# Designing a minibinder for Protein yippee-like

The target is Protein yippee-like from Pezizomycotina.

Target sequence: MTAGTERPGEGLQQPTTLHQPSTSESARLSITMGLTYNIYLNSSRIYGCKNCKTHLSNHDDILSRNFRGQHGKAYLFDSVVNVTESEPNERNMTTGRHIVRDIHCRQCKETVGWKYDKAYEASEKYKEGKFILEAELLCTVT

Starting binder: QAFERFVRLLLSADWDISELQDLFRALLAELAPGLPARSRRRLERRMRREVERIFIRYYEERRRRRGGRGVDEEA

All structures and binding effects here are computed predictions, not measurements.

## The binder's third helix and tail

Making R49→H, F55→L, I56→L and E73→R in the binder would impair recognition of the target. True?

True, predicted recognition suffers, and the starting design remains the running best. In that design, R49 forms a salt bridge with target D61, F55 and I56 lie against target Y126, and E73 pairs with target R68. The variant cannot be placed reliably, but losing both charge pairs is a plausible cause.

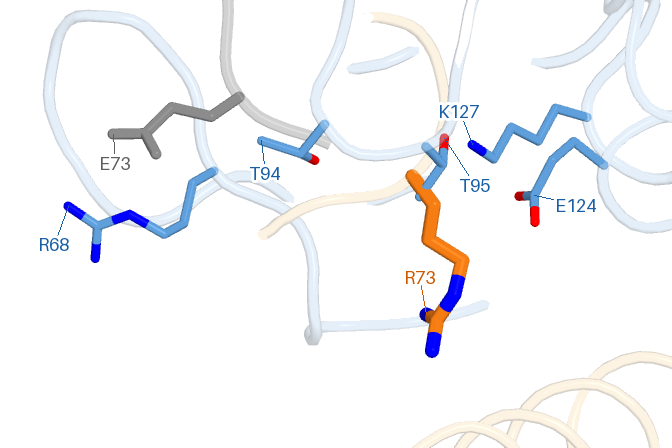
E73→R laid onto the earlier pose near target R68 and T94, with the old side chain gray, the new one orange and target residues blue. Here and below, any dashes link polar atoms that lie close in one sampled model; the description keeps to bonds found in a majority of the models.

Following F3→L, V71→T and E74→P, how does the binder compare with the running best?

It is predicted to bind better and becomes the running best. In the tail, T71 keeps valine's contact with target F67 and makes a backbone hydrogen bond with target R68 instead of T94. P74 trades a salt bridge with target R91 for contact with target G69 and Q70, while position 3 stays off the interface. A better-seated tail may explain the gain.

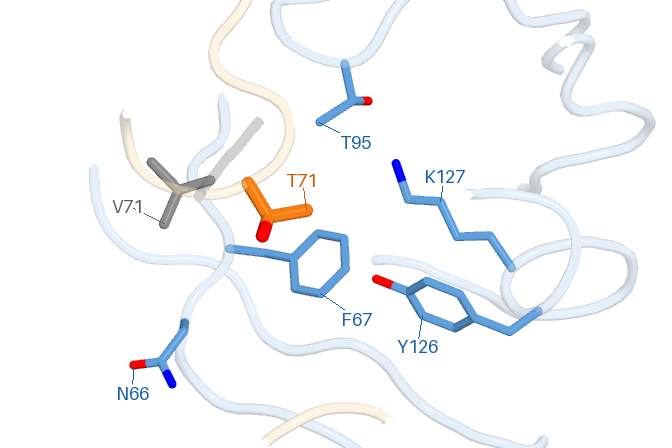
V71→T near target N66, F67 and T95, with the old binder laid onto the new pose.

Do L31→I, L43→V and E60→K raise binding?

They don't; predicted binding falls sharply, and no dependable pose emerges. E60, in the third helix, has been hydrogen bonding to target S64 and N66, and lysine cannot accept such bonds. L31 has been touching target L29, and L43 has no lasting target contact, but their β-branched replacements could also strain the helices.

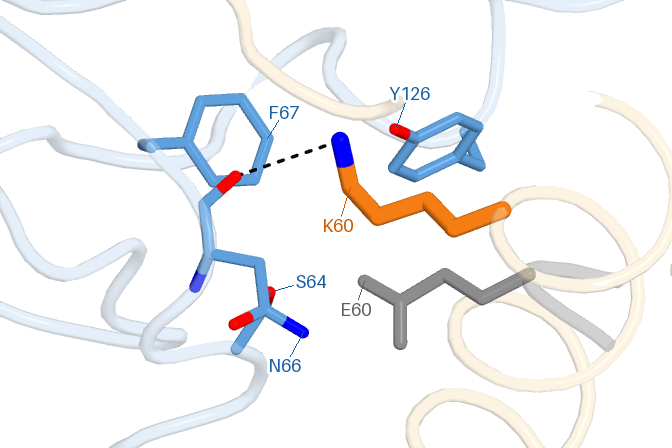
E60→K near target S64 and N66.

## The tail beside target F67 and R68

If you tried L28→F, R53→Y and T71→I, what would you anticipate?

A decline in predicted binding. I71 still meets target F67 and R68, though neighboring D72 loses F67. Y53 keeps arginine's contacts with target I62 and L63 but drops its hydrogen bond to the target D60 backbone, and F28 gives up a faint contact with target L29. The lost bond or the displaced tail could be responsible.

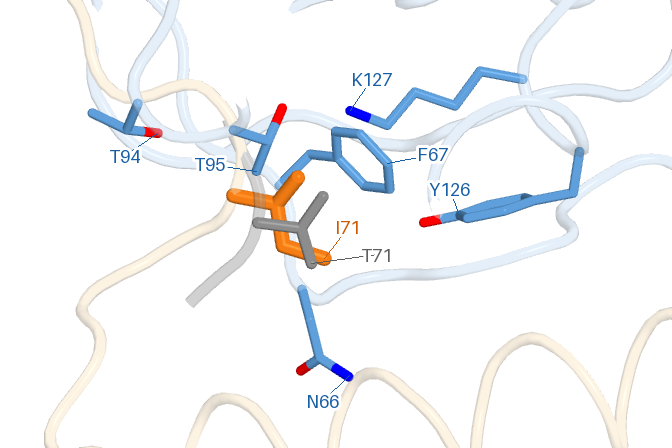
T71→I near target N66, F67 and T94.

D14→I, T71→L and D72→Y would weaken recognition. True?

True, the variant is computed to bind worse. D72 hydrogen bonds to target T95 and Y116 and forms a salt bridge with target K127, whereas tyrosine keeps only a contact with target F67. L71 loses F67 and the backbone bond to target R68, and position 14 stays clear of the target. This polar site seems to suit a small carboxylate.

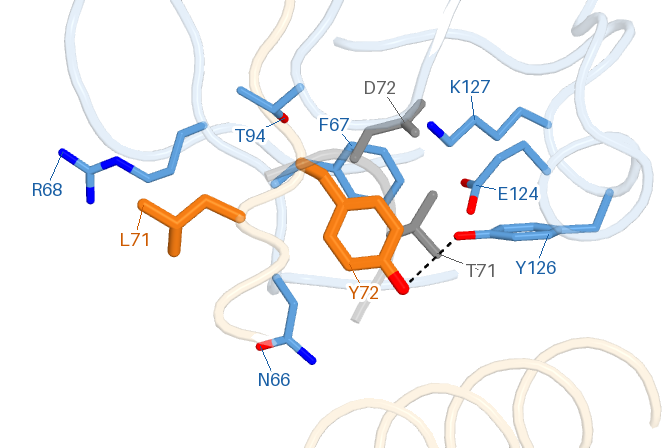
D72→Y and T71→L near target F67, R68 and K127.

After F24→W, E30→F, T71→N and D72→M, how does binding compare with the running best?

It is predicted to be weaker. N71 preserves threonine's contacts, and positions 24 and 30 have no lasting ones. M72 rests against target R68 and T94 but cannot reproduce aspartate's bonds to target T95, Y116 and K127, which makes it the likeliest cause.

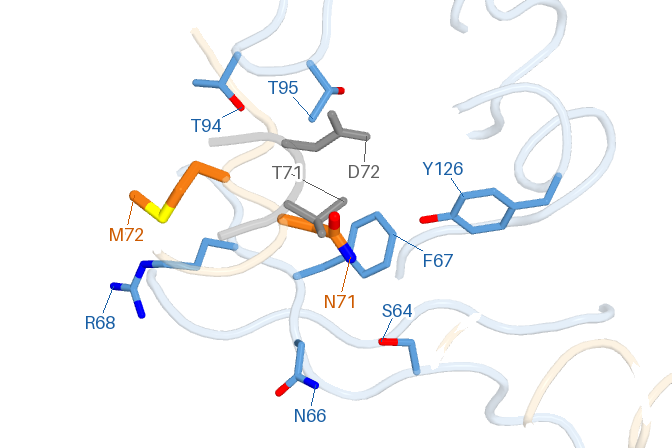
D72→M and T71→N near target F67, R68, T94 and T95.

Does combining L27→I, G70→P, T71→P and P74→E raise binding?

It does in the prediction, and all four substitutions carry forward. P70 lies against target N66 and R68, where glycine only grazed target T94, and P71 retains threonine's contacts with target F67 and R68. The restored E74 touches the target lightly, and I27 has no lasting contact. Adjacent prolines restrict the backbone, so they may hold the tail in its binding shape.

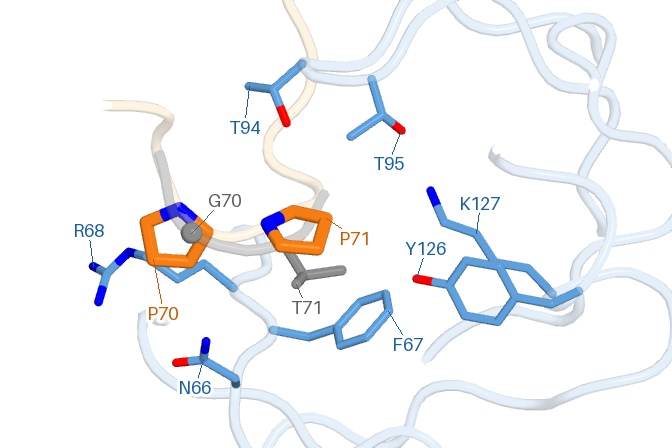
T71→P and G70→P near target N66, F67 and R68.

What would you expect from L23→F, I27→L, M47→A and P71→F?

A large drop in modelled binding. F71 still reaches target F67 but loses proline's backbone bond to target R68, and D72 loses a hydrogen bond to target T94. Position 23 gives up a faint contact with target T5, while 27 and 47 have no lasting ones. The ring may unseat the tail, though the helical substitutions could also disturb the fold.

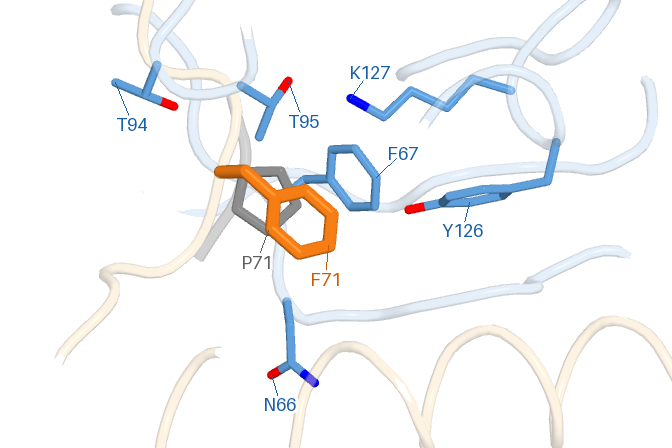
P71→F near target N66, F67 and T94.

## The third helix, from target D60 to Y126

R49→W, E50→P, E73→K and E74→V would impair recognition. True?

True, and the predicted loss is large, with no trustworthy pose. Tryptophan cannot replace the salt bridges from R49 to target D60 and D61, and K73 would offer target R68 a positive charge instead of a negative one. E50 and E74 have little or no target contact, but proline at 50 probably disrupts the helix.

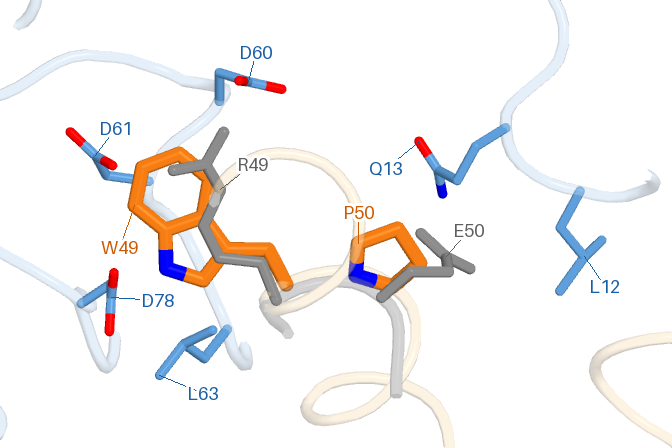
R49→W and E50→P laid onto the earlier pose near target D60, D61, L63 and D78.

With R49→K, R53→E, E73→D and A75→I, how does the binder compare with the running best?

It is predicted to bind far worse. K49 keeps the salt bridge to target D61 but loses arginine's contacts with target L63 and D78. E53 loses the hydrogen bonds to the backbone of target D60 and I62 and brings negative charge toward an acidic patch. The shorter D73 no longer pairs with target R68. These losses apparently outweigh the contacts I75 gains along target N92 to T94.

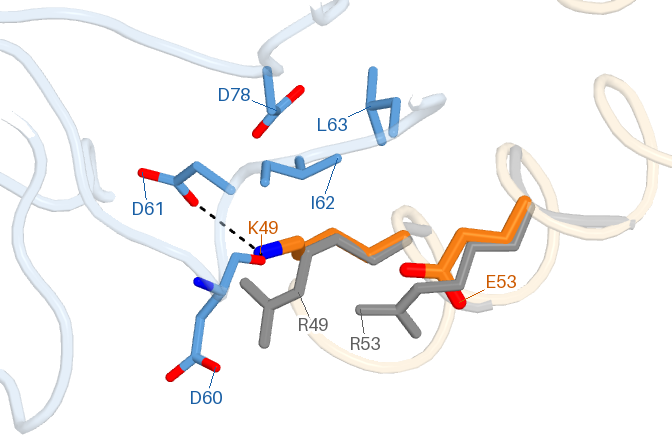
R49→K and R53→E near target D60, D61, I62 and L63, with the old binder laid onto the new pose.

Does Y59→K raise binding?

It doesn't; predicted binding is about level, and Y59 stays. Tyrosine has no lasting target contact at this stage, while lysine hydrogen bonds to the target S123 backbone and lies along target Y126. Why these additions bring no gain is unclear.

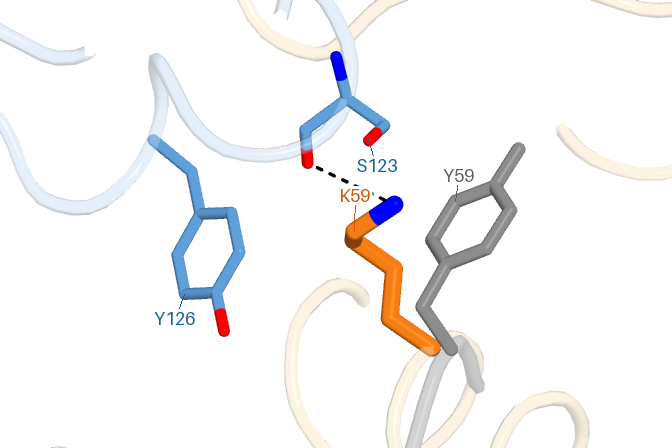
Y59→K near target S123 and Y126.

If you made R49→H, P70→Y and A75→Q, what would you anticipate?

A decline, as modelled. H49 hydrogen bonds to target D60 and D78 but lacks arginine's salt bridges, and binder R46 also loses its pairing with D60. Y70 keeps proline's contacts with target N66 and R68 without its rigidity, while Q75 gains contacts along target N92 to T94. Weaker charge pairing or a looser tail could explain the result.

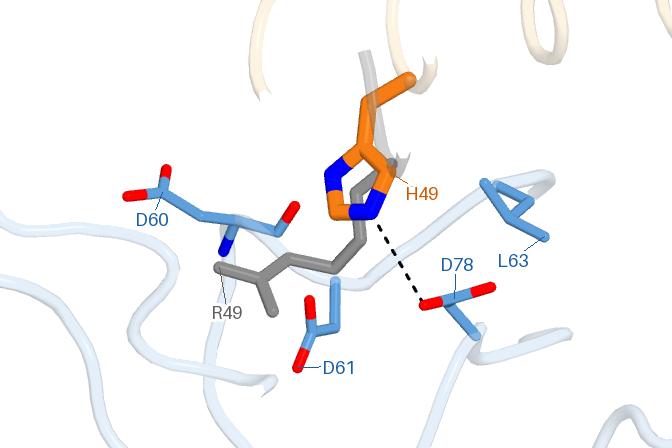
R49→H near target D60, D61, L63 and D78.

F24→W, R46→E, E60→D and D72→E would harm recognition. True?

True, predicted recognition is far poorer, and the binder's placement is uncertain. E46 puts an acid where arginine paired with target D60, while position 24 has had no lasting contact. The other substitutions keep their charge but change their reach, which could spoil the hydrogen bonds from binder position 60 to target S64 and from 72 to target T95 and Y116.

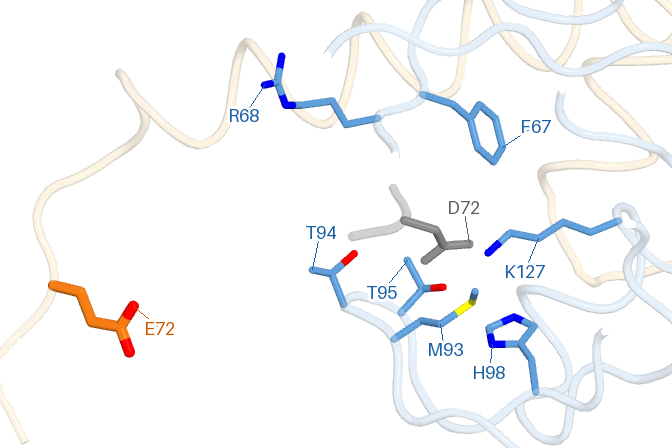
D72→E laid onto the earlier pose near target M93, T94, T95 and K127.

Following I17→L, E19→R, E30→Y and E60→Q, how does the binder compare with the running best?

It is expected to bind better and takes over as the running best. Q60 has glutamate's length but can donate as well as accept hydrogen bonds, and it bonds to target N66 rather than S64. L17 now brushes target Y126, while R19 and Y30 stay off the interface. As the binder resettles, Y59 engages target S123, E124 and Y126, which may account for part of the gain.

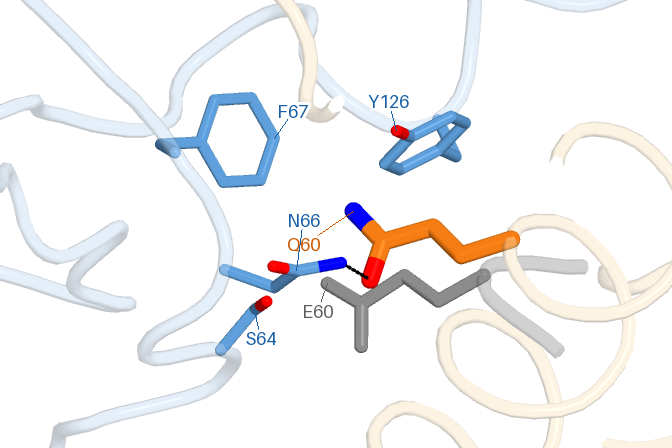
E60→Q near target S64 and N66.

Do R48→K, R49→S and R53→K strengthen binding?

They don't; computed binding drops steeply. K48 loses the salt bridge to target D78, S49 loses the one to target D61, and K53 touches target L63 without bonding to the backbone of target D60 and I62. Charge alone seems insufficient here, probably because arginine's broad guanidinium group donates hydrogen bonds in ways lysine cannot.

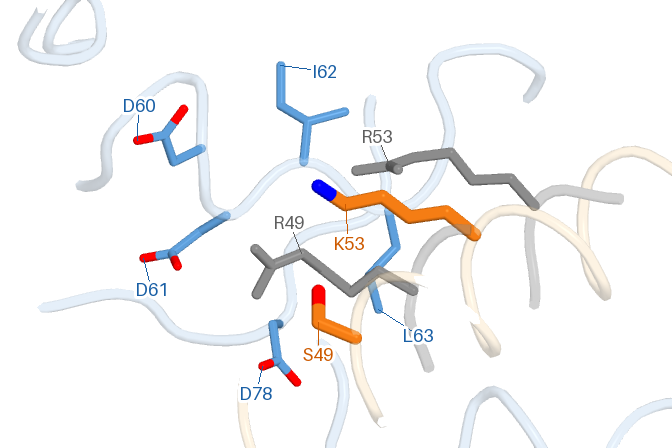
R53→K and R49→S near target D60, D61, I62 and L63.

What would you anticipate from L17→V, R49→G and Y59→L?

A large predicted decline. G49 loses all of arginine's contacts and may loosen the helix, and binder R48 lets go of target D78. L59 still touches target Y126 but lacks tyrosine's hydrogen bonds to target S123 and E124, while V17 no longer reaches Y126. The helix appears to lose its hold on both patches.

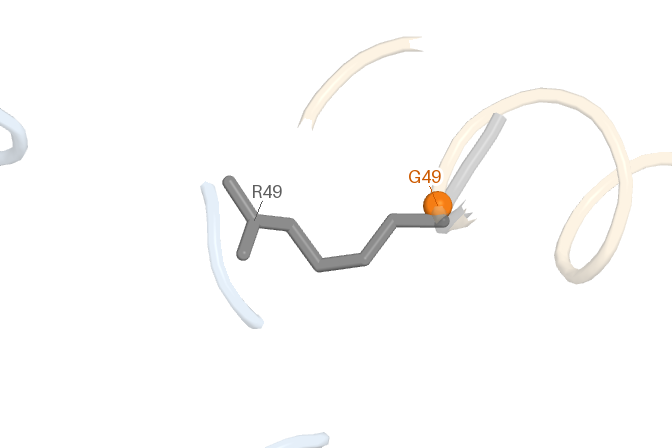
R49→G with the old binder laid onto the new pose and no target residue close enough to be drawn.

## The tail beside target N92 to T94

A75→Q on its own would impair recognition. True?

Not true; predicted recognition improves, and the substitution is kept. Alanine only grazes target N92, whereas Q75 makes a backbone hydrogen bond with it and lies along target N92, M93 and T94, probably securing the tail's tip. Its earlier failure alongside R49→H and P70→Y therefore likely comes from those companions.

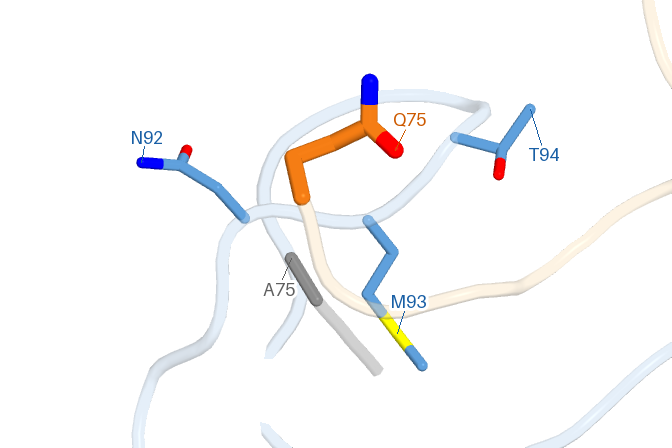
A75→Q near target N92, M93 and T94, with the old binder laid onto the new pose.

## What the target wants

That variant is the best overall, with a confidently modelled interface and far better predicted binding than the starting design.

Final binder: QALERFVRLLLSADWDLSRLQDLFRAILAYLAPGLPARSRRRLERRMRREVERIFIRYYQERRRRRGGRPPDEEQ

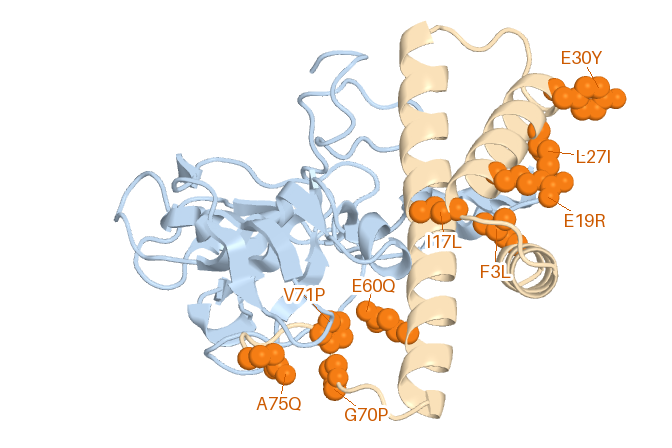
The final complex, with the target pale blue, the binder pale orange and side chains that differ from the start as orange spheres.

On the binder's third helix, the predictions favor arginines at 48, 49 and 53, facing target D78, D61 and the backbone of D60 and I62. E52 pairs with target K130, and hydrophobic F55 and I56 cover target Y126. Y59 offers a ring and hydrogen bonding to target S123 and E124, while Q60 suits target S64 and N66.

In the tail, they favor prolines at 70 and 71 against target F67 and R68, aspartate at 72 for target T95, Y116 and K127, glutamate at 73 for target R68, and glutamine at 75 along target N92 to T94.

They disfavor replacing the arginines, even with lysine, putting acids near target D60 or positive charge at binder position 73, adding bulk at 71, and changing the length or charge of D72. Only A75→Q shows a predicted gain in isolation, so the other preferences are inferences from contacts and grouped substitutions.